Researcher: The target is cystatin-B: MMCGGSSATQPATAETQAIADQVKPQLEEQENKKYTIFKAVEFRSQVVAGTNYFIKVQVDDDEFVHIRVFQSLPHENKPLALSSYQTHKARHDELAYF

The starting nanobody, numbered sequentially along its chain, is: QVQLQESGGGLVQAGGSLRLSCAASGSSFLIIYMGWYRQAPGKEREFVAGIILDGSTYYADSVKGRFTISRDNAKNTVYLQMNSLKPEDTAVYYCAVQALRILGPGGGLGPAKTYWGQGTQVTVSS

Backbone model:
């Protein structure tokens, strides 16, 4: 049986940043704060019924957030969704599945 | 880039059957979704059927029970068996594929992108 694919952590790309930017308002609403720094630094992908992205985002000099973003199947025509996140992460904390 | 080649369209009488095929080619991609959309003149493109890696299938209500989607993973080919065709099924049928680019030898996967075929005409006469 073919299982969904998972990837190793990779450096963020412009596409990664675009994904992070689309869910930035959702995170800001949940945390009740505005981020003047919001730089995707690395990510990994997980294939489910759709795709999960786990992104390490720098929000201050030594402060990071790990976000999980869900991209639904093409026919569902849904916007990217912030499905979970972890705050107060360090630069070298491993970007794990959560 | 993923390249898509559709085939199997044509003219058929109402009540008849057709089988569409779409072969996907390209290197360094993981294909996670294959499906079919259709567009009749003057209408928006609409979803018909889709199939994902684990074999799960999805159908528009208008085709359930009449159309069957399947895939051959070894050939990266998706099929649409269309039975009990009606004049309202007349449209250009497009293959759609969602794939993630394989990023280097570390096995990283880029974000998912959707690729579209050129379309194949299906005409159902009354």
């Amino acid at each position: 049986m073919m299982c969904g694919g998972s990837s190793a952590t990779q450096p963020a790309t412009a596409e990664t940043q675009a994904i992070a930017d689309q869910v930035k308002p959702q995170l800001e609403e949940q945390e009740n704060k505005k981020y003047t720094i919001f730089k995707a630094v690395e990510f990994r992908s997980q294939v489910v019924a759709g795709t999960n992205y786990f992104i390490k985002v720098q929000v201050d000099d030594d402060e990071f957030v790990h976000i999980r973003v869900f991209q639904s199947l093409p026919h569902e025509n849904k916007p990217l969704a912030l499905s979970s996140y972890q705050t107060h992460k360090a630069r070298h904390d491993e970007l794990a599945y959560f | 880039q993923v390249q898509l080649q559709e085939s199997g369209g044509g003219l058929v009488q109402a009540g008849g059957s057709l089988r569409l095929s779409c072969a996907a080619s390209g290197s360094s991609f993981l294909i996670i979704y294959m499906g079919w959309y259709r567009q009749a003149p003057g209408k928006e493109r609409e979803f018909v059927a889709g199939i994902i890696l684990d074999g799960s299938t999805y159908y528009a209500d208008s085709v359930k029970g009449r159309f069957t989607i399947s895939r051959d993973n070894a050939k990266n080919t998706v099929y649409l068996q269309m039975n009990s065709l009606k004049p309202e099924d007349t449209a250009v049928y497009y293959c759609a594929v969602q794939a993630l680019r394989i990023l280097g030898p570390g096995g990283g996967l880029g974000p998912a992108k959707t690729y579209w075929g050129q379309g194949t005409q299906v005409t159902v006469s009354s």

Modeller: Every structure and effect on binding here is computed rather than measured.

Researcher: The binder's Gly108, in CDR3, grazes target Ser7, Ala8 and Gln10. Is Gly108 to Thr an improvement?

Modeller: No, it's predicted to be a large step backward. The variant can't be placed reliably on the target. A side chain that branches near the backbone may fit this spot poorly.

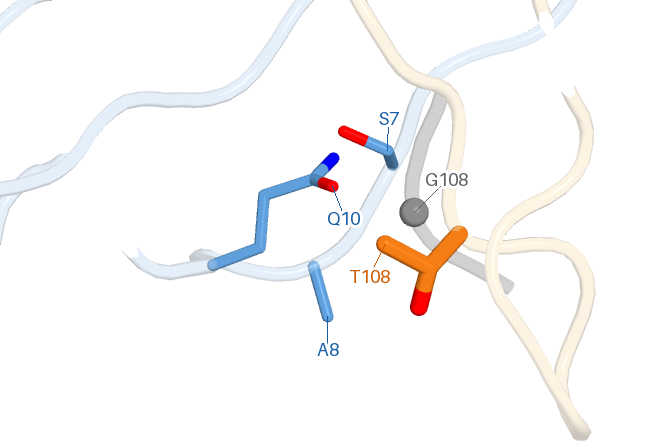
Gly108 to Thr, with the old residue gray, the new one orange, and target Ser7, Ala8 and Gln10 blue. Each close-up shows one of several predicted models, with close polar atoms joined by dashes; a bond that most other predictions lack is treated as absent in the text.

Researcher: In CDR3, Leu103 brushes target Gln10 and Phe43, and Gly107 skims target Ser6, Ser7 and Ala8. Should Leu103 to Val with Gly107 to Asn be avoided?

Modeller: No, the pair boosts predicted binding and becomes the current lead. Val103 settles against target Gln10, while Asn107 stays peripheral. The shorter valine may fit more snugly, but either swap could be responsible.

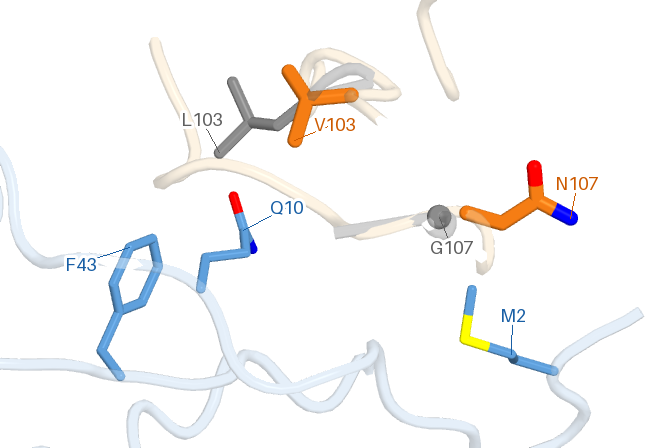
Leu103 to Val and Gly107 to Asn, with target Met2, Gln10 and Phe43.

Researcher: CDR3's Pro111 rests on target Ile19, Phe43 and Tyr53. Does Pro111 to Ile improve binding, or is it a liability?

Modeller: It improves modelled binding and is carried forward. Ile111 meets the same residues, and binder Gly110 gains a backbone hydrogen bond to target Ser45. Isoleucine probably suits this hydrophobic patch while freeing the backbone from proline's ring.

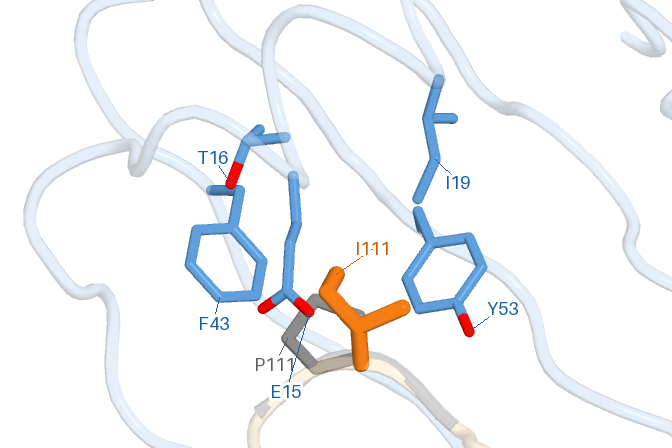
Pro111 to Ile, with target Glu15, Thr16, Ile19, Phe43 and Tyr53.

Researcher: Binder Asn107 grazes target Ser7. Nearby, binder Leu109 leans on that serine and makes backbone hydrogen bonds to target Ser7, Gln10 and Ser45. Is Asn107 to Asp with Leu109 to Ile predicted to be the better binder?

Modeller: No, predicted far worse. Ile109 contacts target Met2 and Ser6 and keeps only the bond to Gln10. Its branching may displace the backbone, though aspartate's charge could also matter.

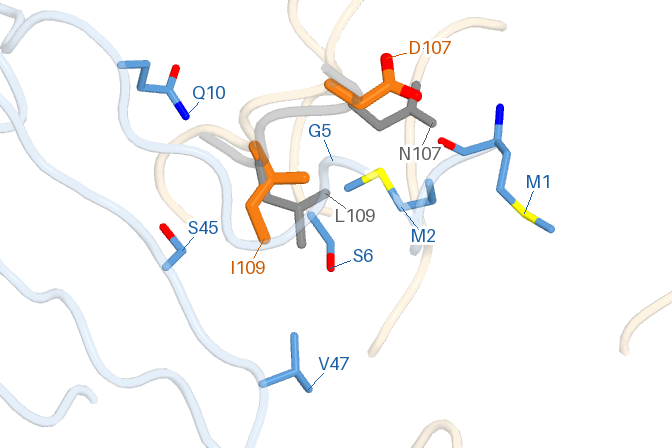
Asn107 to Asp and Leu109 to Ile, with target residues including Met2, Ser6, Gln10 and Ser45.

Researcher: CDR1's Tyr33 lies against target Leu73 and Pro74 and hydrogen-bonds to His75, while binder Asn107 just reaches target Ser7. Does Tyr33 to Leu with Asn107 to Met make a weaker binder?

Modeller: Yes, much weaker in the prediction, with no dependable binding arrangement. Losing tyrosine's ring and hydroxyl is a plausible cause, but it isn't isolated.

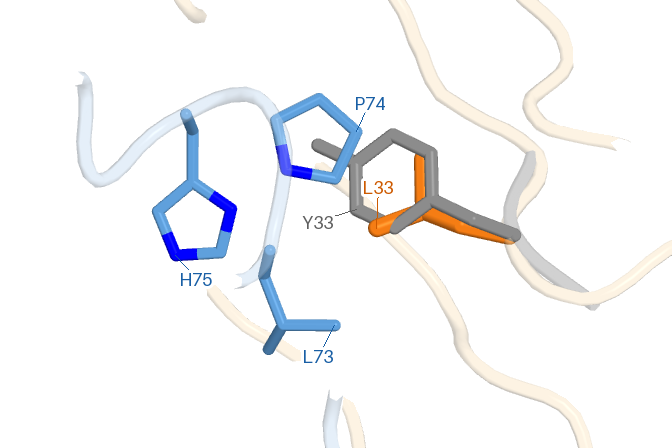
Tyr33 to Leu, overlaid on the earlier design's pose, with target Leu73, Pro74 and His75.

Researcher: In CDR3, Leu100 sits against target Val47, and Thr114 lightly touches target Pro74. After Leu100 to Ile and Thr114 to Trp, does binding go down?

Modeller: Yes, computed binding falls sharply. Ile100 only skims target Val47 and Thr51. Trp114 presses on target Pro74 and binder Lys113 meets target Glu15, but binder Tyr33 and framework Tyr37 lose their hydrogen bonds to target His75. The bulky tryptophan may shift that region, or the looser fit at 100 may be to blame.

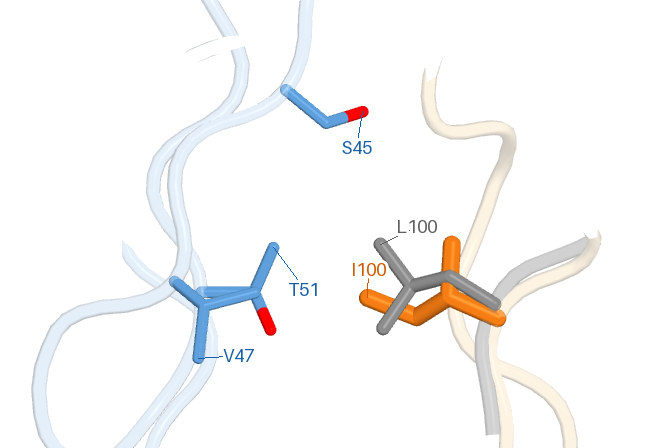
Leu100 to Ile, with target Ser45, Val47 and Thr51.

Researcher: CDR1's Ile32 contacts target Val47, and binder Gly108 still grazes target Ser7, Ala8 and Gln10. Is Ile32 to Ser with Gly108 to Ala an improvement over the current lead?

Modeller: Yes, a predicted improvement, and both swaps stay. Ser32 hardly reaches target Val47, but Ala108 nestles against target Ala8 and Gln10, and binder Leu109 picks up target Met2. Alanine's methyl may fill a small gap, though the serine could contribute too.

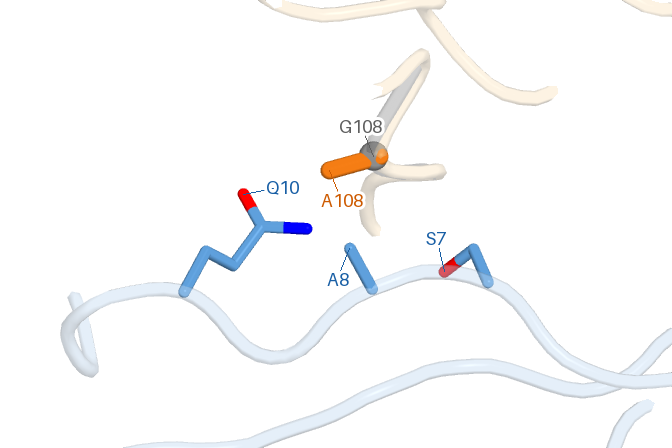
Gly108 to Ala, with target Ser7, Ala8 and Gln10.

Researcher: Binder Tyr33 holds target Leu73, Pro74 and His75. Binder Leu109 touches target Met2 and Ser7, with backbone bonds to Ser7, Gln10 and Ser45. Should Tyr33 to His with Leu109 to Pro be avoided?

Modeller: Yes, predicted binding drops steeply. His33 keeps the packing but loses the bond to target His75, and Pro109 bonds only to target Gln10. Histidine's shorter reach and proline's missing backbone NH could both contribute.

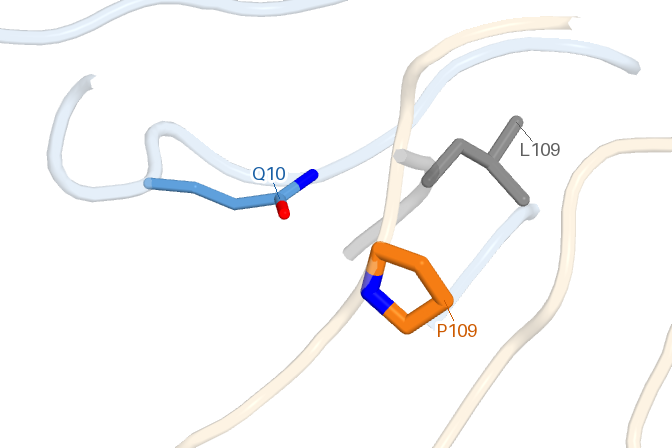
Leu109 to Pro beside target Gln10, with the old binder overlaid on the new pose.

Researcher: The backbone of CDR3's Gly110 hydrogen-bonds to target Ser45. Does Gly110 to Leu improve binding, or is it a liability?

Modeller: It's a predicted liability. Leu110 keeps that bond and adds contact with target Gln10, but binder Leu109 loses its bond to Gln10 and its contact with target Met2. The added bulk seems to dislodge its neighbour.

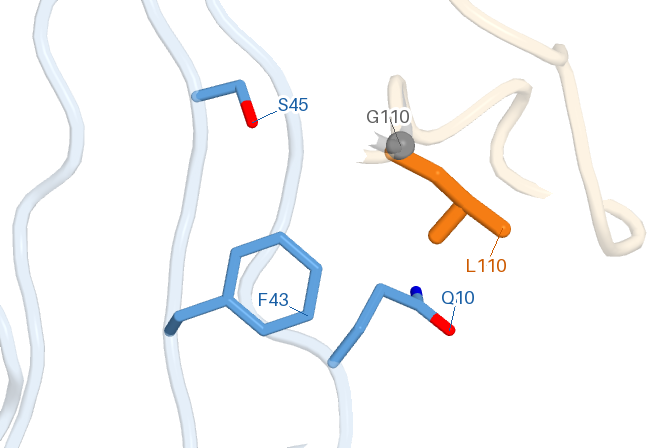
Gly110 to Leu, with target Gln10, Phe43 and Ser45.

Researcher: CDR3's Ala112 makes a backbone hydrogen bond to target Tyr53. Is the Ala112 to Gln variant expected to bind better?

Modeller: No, it's expected to bind worse. Gln112 keeps that bond, adds one to target Thr51 and lies against Thr51 and Gln71. However, binder Tyr33, Tyr37 and Leu109 lose packing against target Leu73, His75 and Met2, respectively. Accommodating a longer side chain may cost more than it gains.

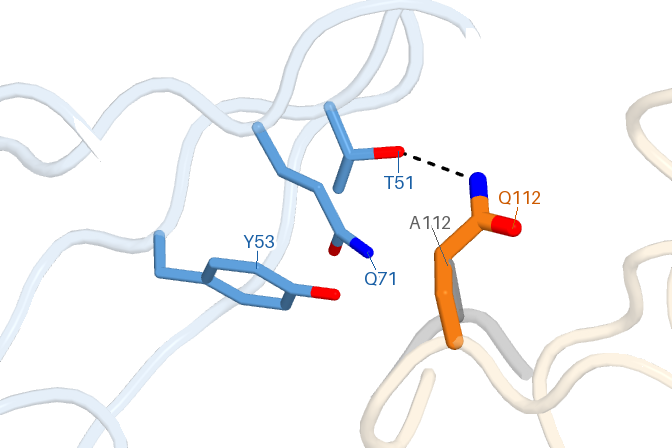
Ala112 to Gln, with target Thr51, Tyr53 and Gln71.

Researcher: CDR2's Tyr58 rests on target Leu73 and His75, in the loop that binder Tyr33 also grips. Does Tyr33 to Leu with Tyr58 to Gln weaken binding?

Modeller: Yes, modelled binding is far weaker, and no trustworthy pose emerges. Removing both aromatic rings probably leaves that loop poorly supported, though their shares can't be separated.

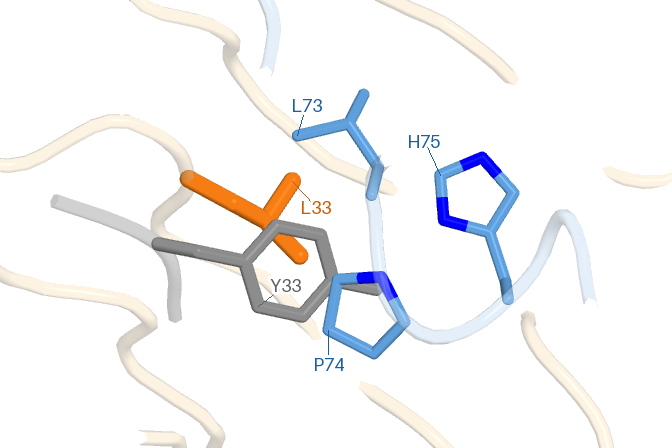
Tyr33 to Leu, with target Leu73, Pro74 and His75.

Researcher: Binder Tyr33 engages target Leu73 through His75, and binder Ala112 bonds to target Tyr53. After Tyr33 to Pro and Ala112 to Thr, does binding fall?

Modeller: Yes, it's predicted to fall a long way. The placement is too uncertain for contacts to explain why. Proline might distort CDR1, and threonine might crowd CDR3.

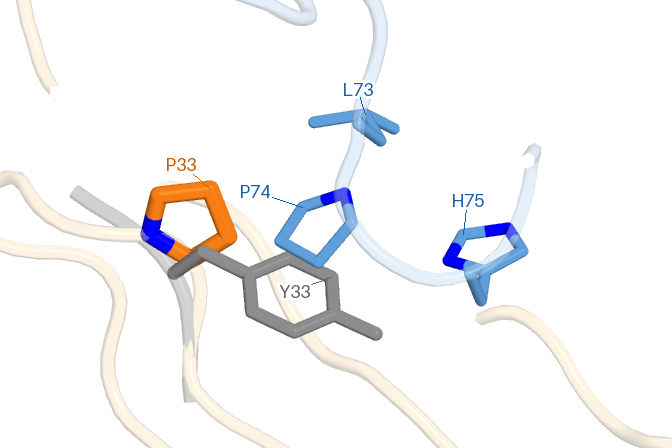
Tyr33 to Pro, overlaid on the earlier design's pose, with target Leu73, Pro74 and His75.

Researcher: Binder Leu109 engages target Met2, Ser7, Gln10 and Ser45, while binder Ala112 bonds to target Tyr53. Is Leu109 to Met with Ala112 to Leu an improvement?

Modeller: No, it's a big predicted step backward. Met109 merely brushes target Gln10, although binder Ala108 and Gly110 gain backbone bonds to it. Leu112 keeps its bond and reaches target Thr51, but binder Tyr33 loses target Leu73, and binder Tyr37 loses target His75. Together the swaps appear to reseat CDR3 at the expense of the wider interface.

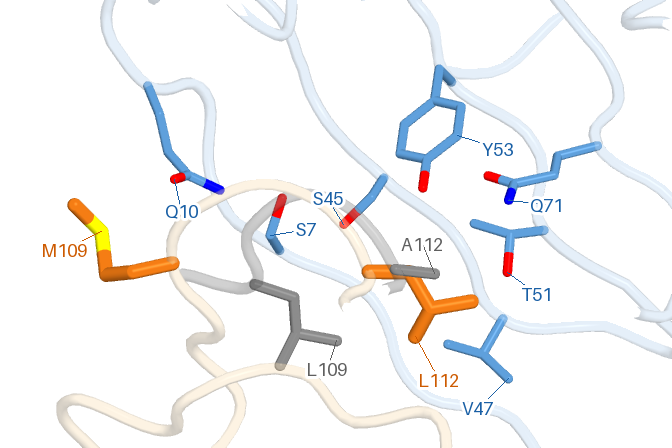
Leu109 to Met and Ala112 to Leu, with target residues including Gln10, Ser45, Thr51 and Tyr53.

Researcher: Binder Ala108 fits against target Ala8 and Gln10. Should Ala108 to Ile be avoided?

Modeller: Yes, computed binding drops. Ile108 keeps only target Ala8, and binder Leu109 loses its contact with target Met2 and its bond to Ser7. As with threonine, a branched side chain seems too much here.

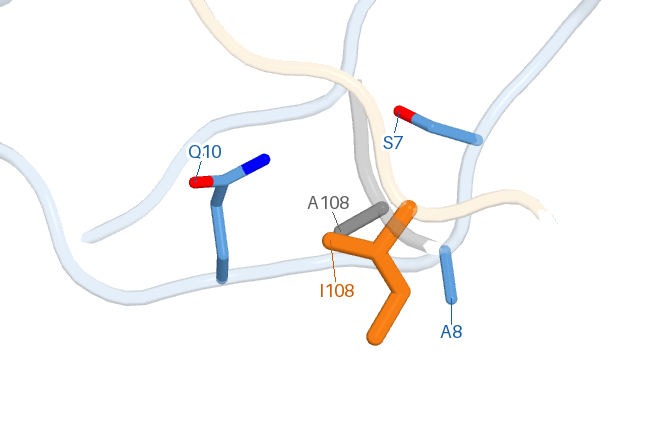
Ala108 to Ile, with target Ser7, Ala8 and Gln10.

Researcher: Binder Tyr58 lies against target Leu73 and His75. Does Tyr58 to Arg help, or is it a liability?

Modeller: It's a liability in the prediction. Arg58 keeps target His75 but loses Leu73. Binder Ala112 gains a backbone bond to target Gln71, while binder Ala108 loses target Gln10. A flexible, charged side chain probably covers leucine less well than a ring does.

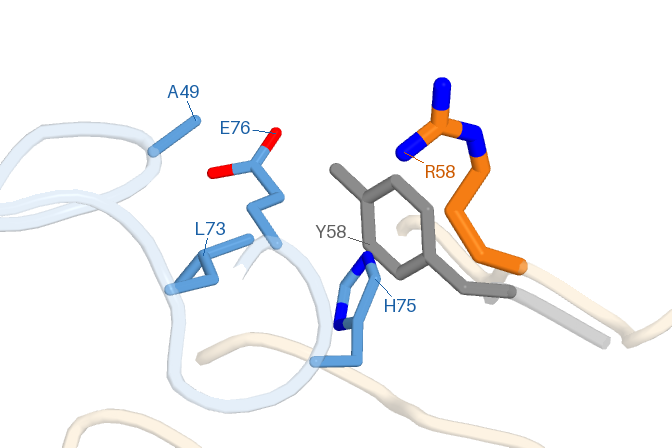
Tyr58 to Arg, with target Ala49, Leu73, His75 and Glu76.

Researcher: Binder Tyr33 holds target Leu73 through His75, and binder Ile111 covers target Ile19, Phe43 and Tyr53. Is Tyr33 to Trp with Ile111 to Pro predicted to bind better?

Modeller: No, predicted worse. Trp33 preserves tyrosine's contacts, but binder Tyr37 loses its hold on target His75, and Pro111 trades target Ile19 for Glu15. Undoing the earlier gain at 111 could explain the drop, so tryptophan's own effect is unclear.

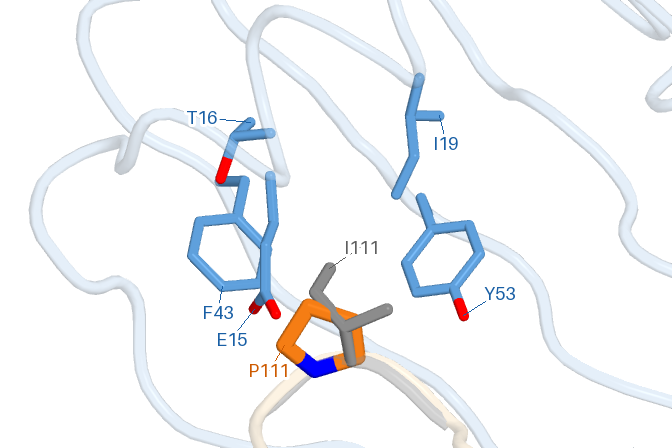
Ile111 to Pro, with target Glu15, Thr16, Ile19, Phe43 and Tyr53.

Researcher: CDR3's Gln98 leans on target Pro74, in the loop held by binder Tyr33. Does Tyr33 to Ile with Gln98 to His make a weaker binder?

Modeller: Yes, it's predicted to be far weaker, with no reliable complex to inspect. Changing both partners of that proline may undermine the grip on the loop.

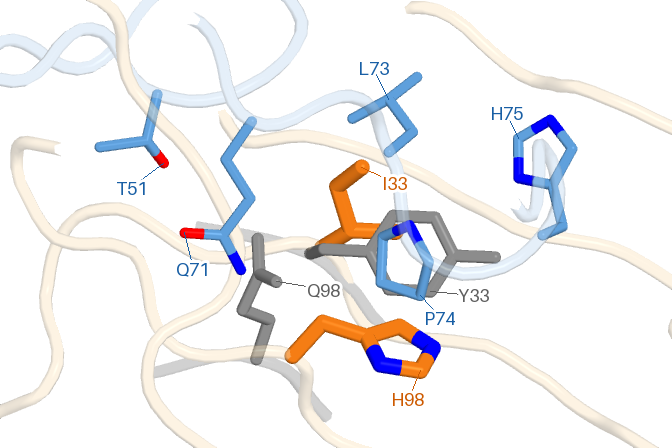
Tyr33 to Ile and Gln98 to His, overlaid on the earlier design's pose, with target Thr51, Gln71, Leu73, Pro74 and His75.

Researcher: Which design is best overall?

Modeller: The current lead, carrying Ile32 to Ser, Leu103 to Val, Gly107 to Asn, Gly108 to Ala and Pro111 to Ile. Its predicted binding is far better than the starting design's, and its interface is modelled with confidence.

Its sequence is: QVQLQESGGGLVQAGGSLRLSCAASGSSFLISYMGWYRQAPGKEREFVAGIILDGSTYYADSVKGRFTISRDNAKNTVYLQMNSLKPEDTAVYYCAVQALRIVGPGNALGIAKTYWGQGTQVTVSS

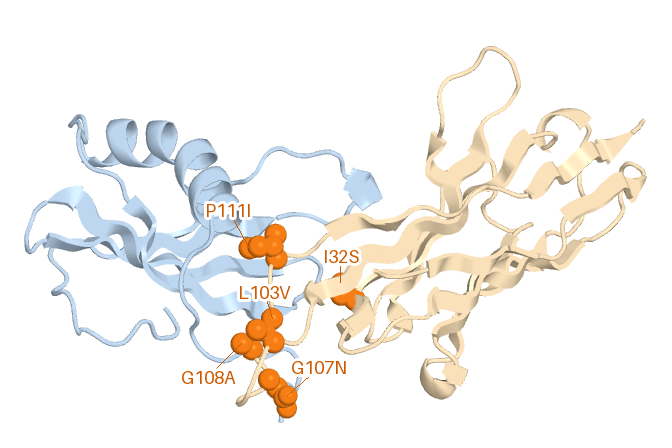
The whole final complex, with the target pale blue, the binder pale orange and side chains that differ from the start as orange spheres.

Researcher: What does this target want from a binder?

Modeller: The predictions favor aromatic residues around the target's Leu73 to His75 loop: binder Tyr33, Tyr37, Phe47 and Tyr58, supported by Ile52 and Gln98. Every variant replacing Tyr33 fares worse, although each carries a second swap.

They also favor a CDR3 whose backbone at 109, 110 and 112 hydrogen-bonds to target Ser7, Gln10, Ser45 and Tyr53. That goes with leucine at 109, small residues at 108, 110 and 112, and hydrophobic isoleucine at 111 against target Ile19, Phe43 and Tyr53. Binder Leu100 covers target Val47, and binder Lys113 forms a salt bridge with target Glu15.

The predictions argue against branching at binder position 108, bulk at 110 or 112, proline at 111 and arginine at 58. A new local contact tends not to pay when it loosens the CDR3 backbone bonds or the hold on target His75.